# Shaping a minibinder for Digenea SUMO

A phenylalanine sits at the centre of this site on the small ubiquitin-related modifier (SUMO) from Digenea, in a groove between a strand and a helix, rimmed by lysines and arginines.

Target sequence: MADSANKEAPSEHINIKVQGQEGSIIHFKIRKNTPLRKLMLAYCERLGLKQPSVRFIFDGNSVHETDTPASLEMEENDTIEVFQTQTGGL

Starting 90-residue minibinder: SSPYEELLEELARELKDPDARDLGQFMVRAFANGEADVFIISTSGNFEFYNKLFNALRALYEKYKNSGDPRAFIRELKAIVREFNRLAMQ

Folding the sequences together gives this model.
């Protein structure tokens, strides 16, 4: 029997944690279909960071600007980790 | 500009907790610009407190943004501010 999806309303927010390398956590609310670009921008603006200087990682993979909480199948209180971007200068 | 946004900004400055005050002012700017897709809830570990404040302010704004009864809005907003100031002192 086909299950009719009880689609969540467009206004629903999910809570996401964003954790820096020093262990600090910023808590966000974001709509499930909102591009994570907006979260990454808000994080960098709040902390005075330049976005190219950091990487955002979820479940071991880089978060891309067009990803959404829905497209990454994020759940309530999932964590995005932030790392400094490595340049190849040895 | 909307009188509800100006009233929310003015009264949110009465929040004694600095992070609560920042959250209130951030929400006013986000609502004024129509970009309610992402919010910073907390930059500290007290997520439950700030999550409750966010939900209360959002629910109040959504209730009144199109209604036009500013006295009821002011009364309910002041009740929220008093409640969260009391909680922050615990």
């Amino acid at each position: 029997m086909a299950d009719s999806a009880n689609k969540e309303a467009p206004s629903e927010h999910i809570n996401i944690k964003v954790q820096g390398q020093e262990g600090s956590i910023i808590h966000f609310k974001i709509r499930k279909n909102t591009p994570l670009r907006k979260l990454m921008l808000a994080y960098c603006e709040r902390l005075g960071l330049k976005q190219p200087s950091v990487r955002f990682i979820f479940d071991g993979n880089s978060v891309h600007e067009t990803d959404t909480p829905a497209s990454l199948e994020m759940e309530e209180n999932d964590t995005i980790e932030v790392f400094q971007t490595q340049t190849g200068g040895l | 500009s909307s009188p509800y946004e100006e009233l929310l900004e003015e009264l949110a400055r009465e929040l004694k907790d600095p992070d609560a005050r920042d959250l209130g002012q951030f929400m006013v700017r986000a609502f004024a610009n129509g970009e309610a897709d992402v919010f910073i809830i907390s930059t500290s570990g007290n997520f439950e407190f700030y999550n409750k404040l966010f939900n209360a302010l959002r629910a109040l704004y959504e209730k009144y943004k199109n209604s036009g009864d500013p006295r009821a809005f002011i009364r309910e907003l002041k009740a929220i501010v008093r409640e969260f100031n009391r909680l922050a002192m615990q």

Binder residues 37 to 42 pair with the target's strand through backbone hydrogen bonds to His27, Lys29 and Arg31, passing alongside that phenylalanine, Phe28. Every structure and binding effect here is computed rather than measured.

## 1. Ile40Val

Does the binder attach better after Ile40Val? No, it is predicted to attach about as before. On the binder's strand, isoleucine touches target Ile26, Phe28 and Arg46, while the shorter valine reaches only Phe28. The outer contacts seem to add little, and the starting design remains the current lead.

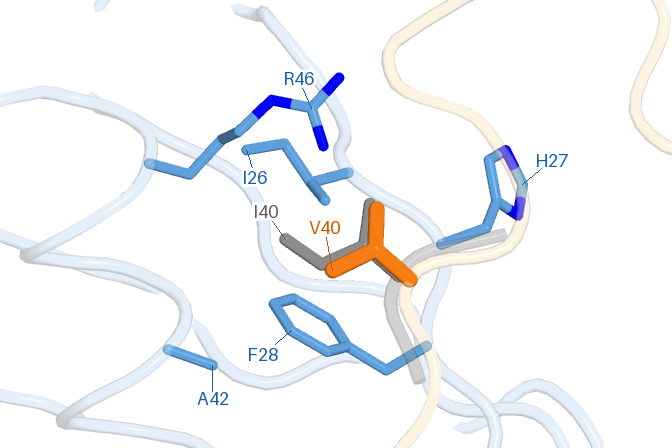
Ile40Val beside target Ile26, Phe28 and Arg46, with the old side chain gray, the new one orange and target residues blue. Only one of the repeated predictions is pictured each time, with dashes for its possible hydrogen bonds; a bond that most other predictions lack is treated as absent in the text.

## 2. Glu35Asp

Does binding survive Glu35Asp intact? Yes, and it is predicted to improve. The glutamate in this binder loop has no lasting partner, whereas aspartate forms a salt bridge with target Lys38. The shorter side chain probably holds the same charge in a better place. This mutant becomes the current lead.

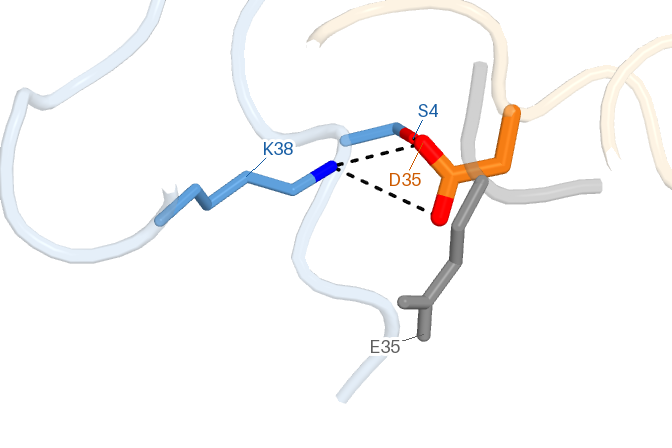
Glu35Asp with target Ser4 and Lys38.

## 3. Asp22Arg + Phe26Gln + Asn51Asp

What does Asp22Arg + Phe26Gln + Asn51Asp do to affinity? It raises predicted affinity greatly, and all three changes carry forward. On the binder's third helix, Asp51 turns a hydrogen bond with target Lys29 into a salt bridge. On the second, Arg22 brings a like charge near target Arg46, and position 26 still has no steady contact. The salt bridge is the likeliest cause, though it is not tested alone.

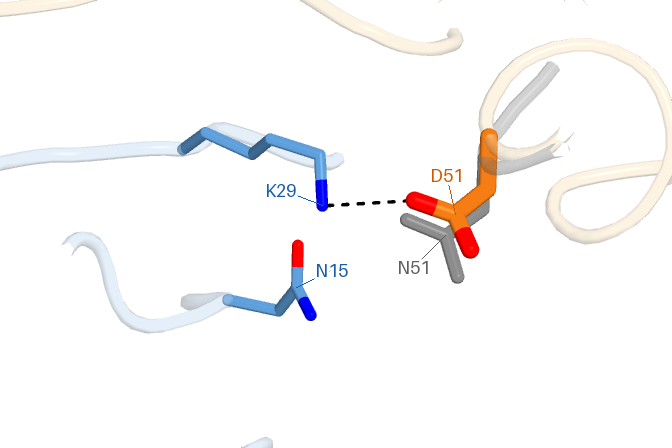
Asn51Asp with target Asn15 and Lys29.

## 4. Asp37Trp

What affinity change is expected for Asp37Trp? A large decrease. Tryptophan keeps this loop position's backbone bond to target Arg31 and lies against target Asn33, Thr34 and Lys38, but the salt bridges to Arg31 and Lys38 vanish. Bulk appears to be a poor substitute for an acid between two positive charges.

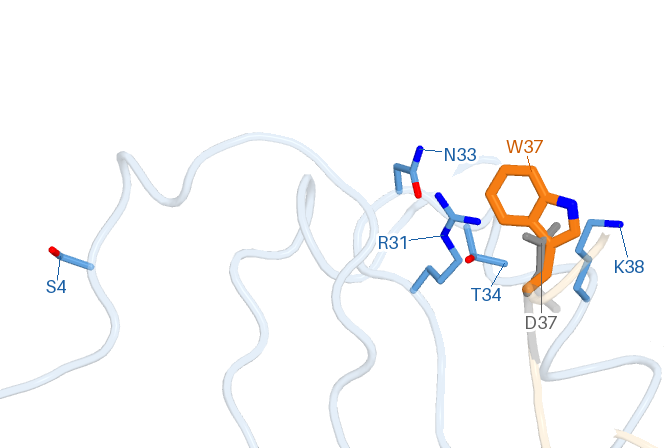
Asp37Trp among target Arg31, Asn33, Thr34 and Lys38.

## 5. Arg22Lys + Val38Leu + Ser44Gln

Does the binder hold on better after Arg22Lys + Val38Leu + Ser44Gln? No, its modelled hold is far weaker. Binder Lys22 keeps a positive charge near target Arg46, and Gln44, in a loop, only grazes the target. On the binder's strand, Leu38 adds target Leu39 to valine's contacts with Phe28, Ile30 and Lys38. It may crowd the groove, but the three effects cannot be separated.

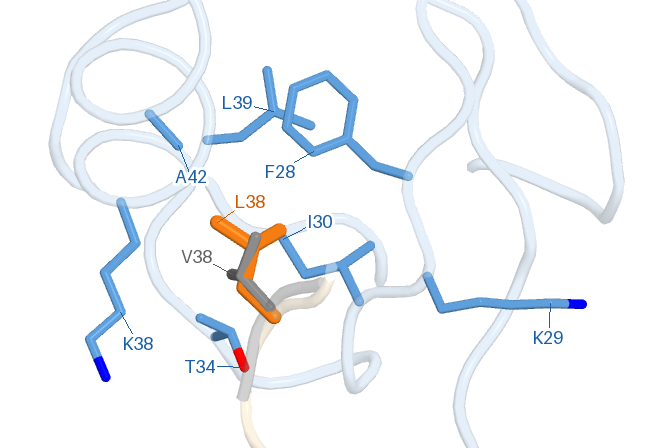
Val38Leu with target Phe28, Ile30, Lys38 and Leu39.

## 6. Ile41Leu + Thr43Leu

Does binding come through Ile41Leu + Thr43Leu intact? No, it is computed to weaken. Binder Leu41 keeps the strand's contacts with target His27 and Lys29, while Leu43, in the following loop, touches target Arg46 as well as Ile26. These contacts do not explain the loss.

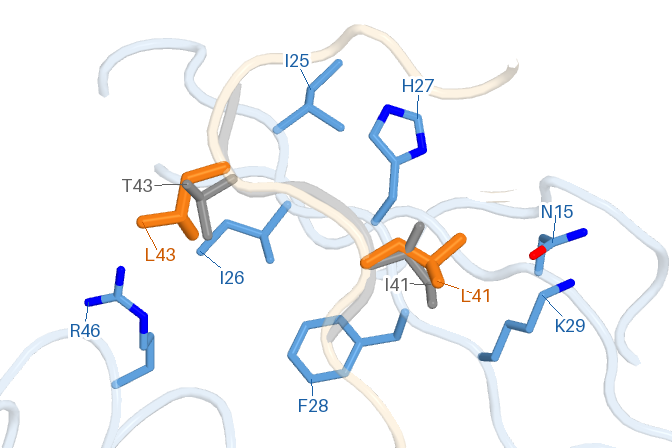
Ile41Leu + Thr43Leu with target Ile26, His27, Lys29 and Arg46.

## 7. Ile40Arg + Phe47Ala + Phe54Tyr

How does Ile40Arg + Phe47Ala + Phe54Tyr affect affinity? It lowers predicted affinity sharply, and no reliable bound arrangement emerges. In the current lead, Ile40 meets target Phe28, Ala42 and Arg46, an unpromising place for another positive charge. On the binder's third helix, Phe47 covers target Asn15 and His27, and Phe54 rests on target Lys29. Disturbing any of these could contribute.

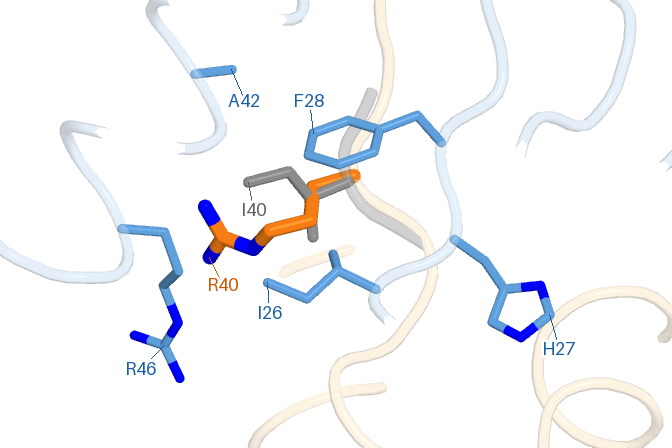
Ile40Arg with target Phe28, Ala42 and Arg46.

## 8. Phe39Tyr + Ile41Val + Ser44Arg

What is the expected affinity change for Phe39Tyr + Ile41Val + Ser44Arg? A decrease. On the binder's strand, Tyr39 still touches target His13, and Val41 still meets target His27 and Lys29. Binder Arg44 merely brushes target Ile25. Elsewhere, binder Asp35 switches its salt bridge from target Lys38 to Arg31, suggesting a shifted fit with no single clear cause.

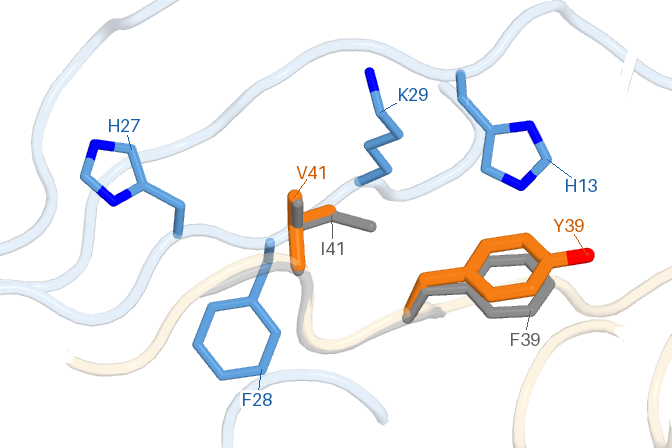
Phe39Tyr + Ile41Val with target His13, His27 and Lys29.

## 9. Gly34Thr

Is attachment better after Gly34Thr? No, it is predicted to be weaker. Neither residue at this loop position steadily touches the target, but binder Asp37 stops resting against target Lys38. Glycine allows backbone angles that threonine resists, so the loop may lose its preferred shape.

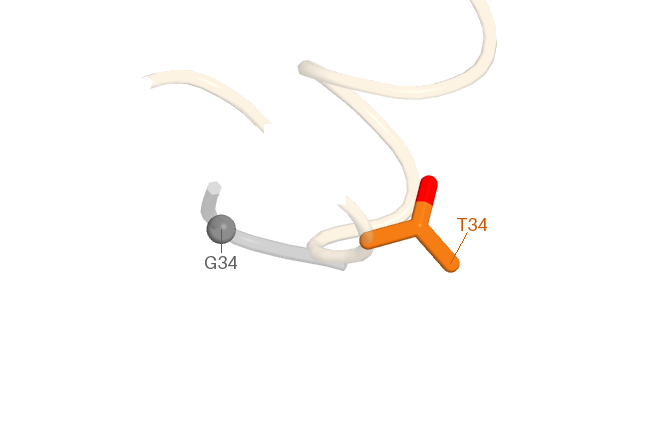
Gly34Thr, with the old binder laid onto the new pose and no target residue close enough to draw.

## 10. Asp19Trp + Phe39Asn + Ser42His

Does binding survive Asp19Trp + Phe39Asn + Ser42His intact? No, predicted binding weakens greatly, and the binder cannot be placed with confidence. Asparagine removes the ring that lies against target His13, while histidine needs more room than serine beside target His27. Both seem likelier causes than the change to binder Asp19, a second-helix residue with no lasting target contact.

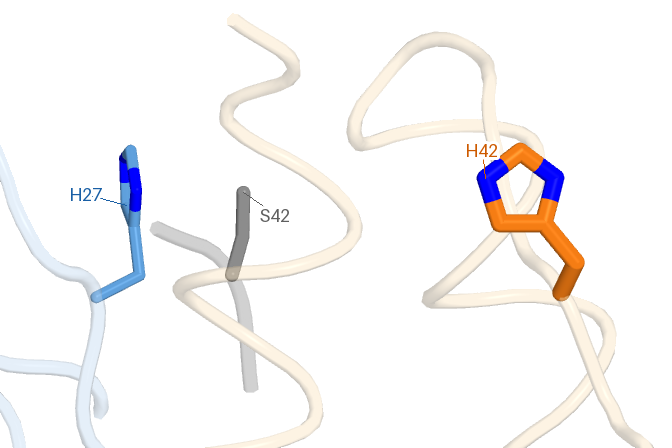
Ser42His beside target His27, with the mutant laid onto the earlier design's pose.

## 11. Ile41Met

What does Ile41Met do to affinity? It lowers computed affinity. Methionine keeps the contacts with target His27 and Lys29 and even adds Phe28, so lost contact is not the explanation. Isoleucine's stiffer, branched side chain may suit this strand better.

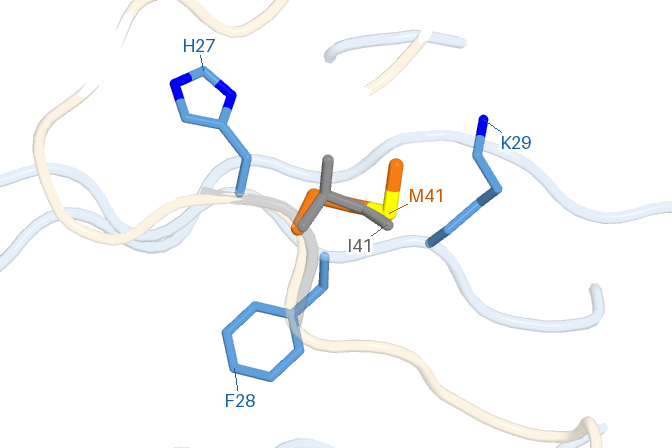
Ile41Met with target His27, Phe28 and Lys29.

## 12. Arg22Ala + Ile40Leu + Asp51Gly

Which way is affinity expected to move with Arg22Ala + Ile40Leu + Asp51Gly? Far down. Binder Ala22 removes the like charge near target Arg46, and Leu40 trades target Ala42 for Ile26. Binder Gly51 gives up the salt bridge to target Lys29 and may loosen its helix, making it a plausible, though unproven, source of the drop.

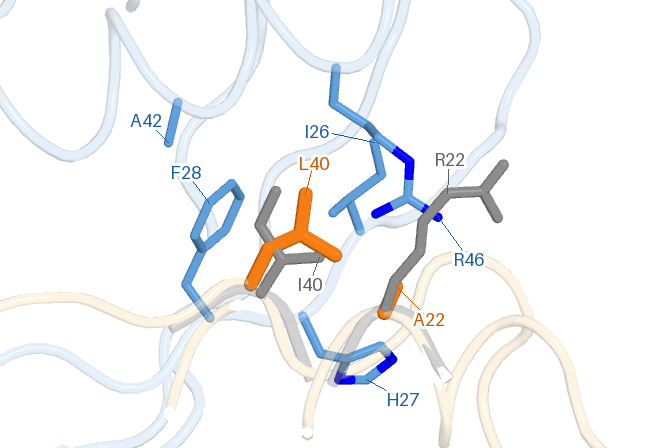
Ile40Leu + Arg22Ala with target Ile26, Phe28, Ala42 and Arg46.

## 13. Ala36Trp + Val38Leu

Does the binder attach better after Ala36Trp + Val38Leu? No, it is modelled to attach less well. Trp36, in the binder's loop, keeps a backbone hydrogen bond to target His13 but loses one to Arg31. Binder Leu38 again reaches target Leu39, and binder Phe39 comes away from target His13. Either larger side chain could unsettle the fit.

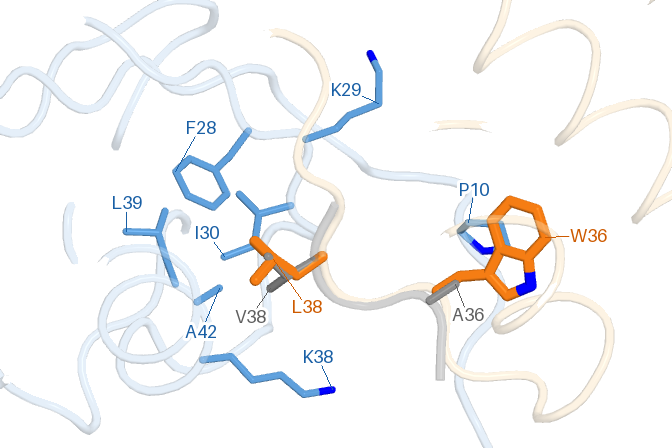
Val38Leu + Ala36Trp with target Pro10, Phe28, Ile30 and Leu39.

## 14. Phe39Ala

Is binding intact after Phe39Ala? No, it is predicted to weaken greatly. The backbone still pairs with target Lys29, but alanine cannot reach target His13. This lone change shows that the ring matters, perhaps by supporting the binder's strand as well as touching the target.

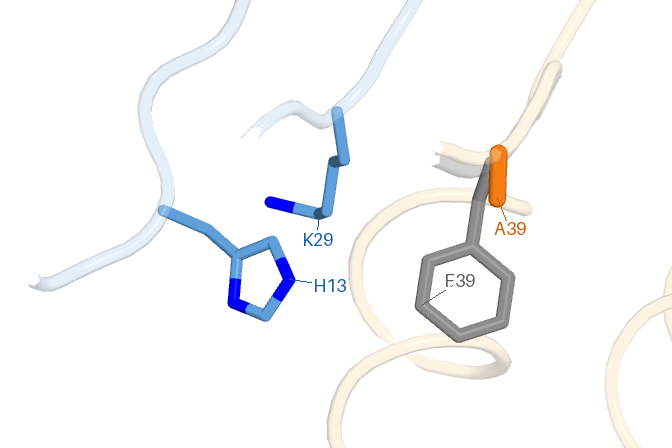
Phe39Ala with target His13 and Lys29.

## 15. Val38Met

How does Val38Met affect affinity? It lowers predicted affinity. Like leucine, methionine keeps target Phe28, Ile30 and Lys38 and adds Leu39. Every mutant with a larger residue here fares worse, suggesting that valine already fills the available space.

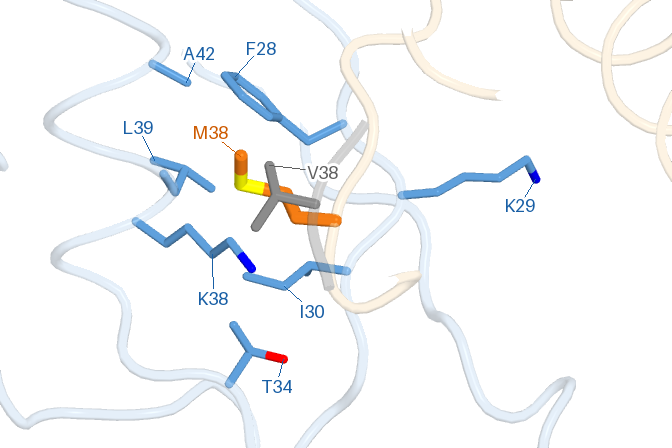
Val38Met with target Phe28, Ile30, Lys38 and Leu39.

## 16. Leu7Ala + Arg22Asp

What affinity change is expected for Leu7Ala + Arg22Asp? An increase. Returning binder position 22 to aspartate replaces a like charge near target Arg46 with a salt bridge, and binder Ile40 also picks up target Ile26. Position 7, on the binder's first helix, has no steady target contact either way, so the charge reversal is the likelier cause. Both changes join the current lead.

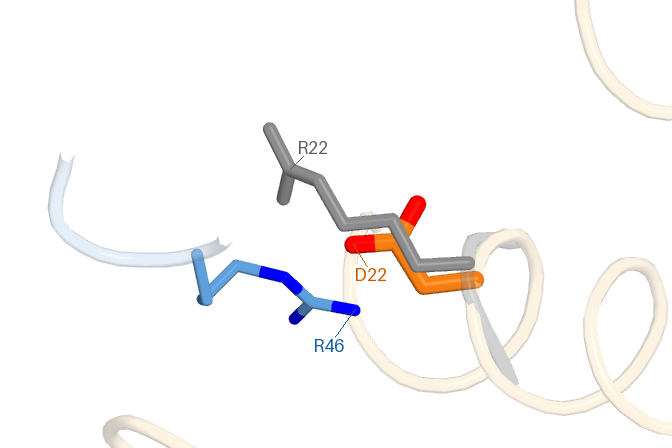
Arg22Asp with target Arg46.

## 17. Asp37His + Phe54Leu

Is attachment better after Asp37His + Phe54Leu? No, it is computed to be far weaker. Binder His37 gains a hydrogen bond to target Thr34 but forfeits the salt bridges to Arg31 and Lys38. Binder Leu54 keeps target Lys29 and loses His13. The missing acid echoes Asp37Trp, though both changes may count.

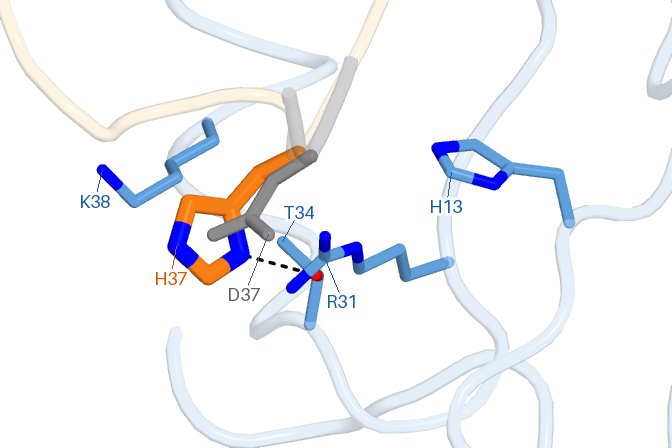
Asp37His with target Arg31, Thr34 and Lys38.

## 18. Asp37Tyr + Phe47Gln

Does binding come through Asp37Tyr + Phe47Gln intact? No, predicted binding falls steeply, leaving no trustworthy structure to inspect. Tyrosine removes the charge that pairs with target Arg31 and Lys38, and glutamine replaces the ring over target Asn15 and His27. Either loss could be responsible.

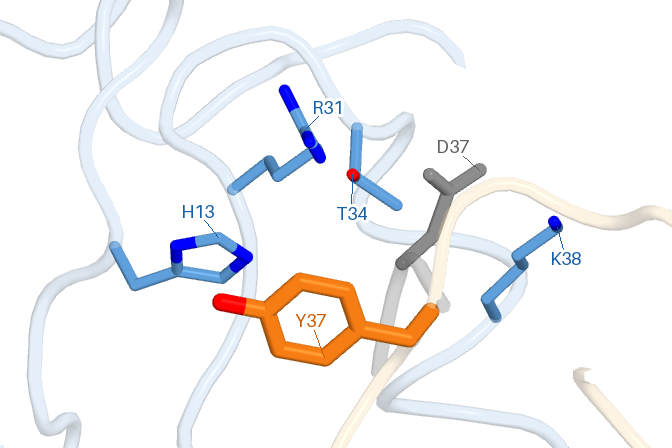
Asp37Tyr with target His13, Arg31, Thr34 and Lys38.

## What this target wants

The best design is mutant 16, which differs from the start by Leu7Ala + Phe26Gln + Glu35Asp + Asn51Asp. It is predicted to bind far better than the start, with a confidently modelled interface.

Final sequence: SSPYEEALEELARELKDPDARDLGQQMVRAFANGDADVFIISTSGNFEFYDKLFNALRALYEKYKNSGDPRAFIRELKAIVREFNRLAMQ

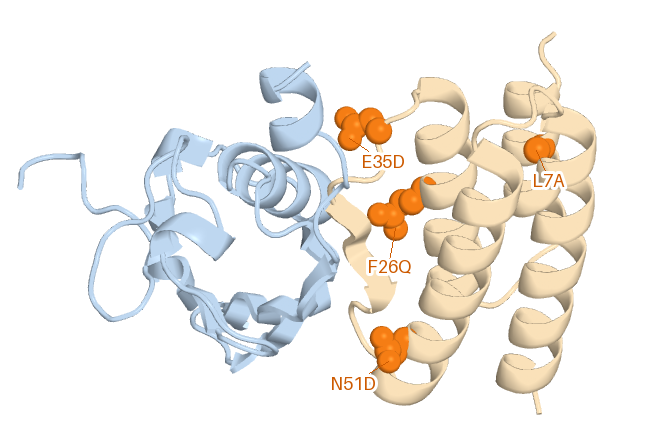
The whole final complex, with the target pale blue, the binder pale orange and side chains that differ from the start as orange spheres.

The predictions favor a binder strand that pairs with the target's strand and carries closely fitted hydrophobic side chains: a compact valine at 38, phenylalanine at 39, isoleucine or valine at 40, and isoleucine at 41. Binder Phe47 and Phe54 cover the neighboring surface, though neither is tested alone.

Around that strand, they favor aspartates facing the positive rim: binder Asp37 with target Arg31 and Lys38, Asp35 with target Lys38, Asp51 with target Lys29, and Asp22 with target Arg46. They argue against removing these acids, placing positive charge near target Arg46, enlarging binder Val38, stripping the ring from binder Phe39, or replacing binder Gly34 with threonine.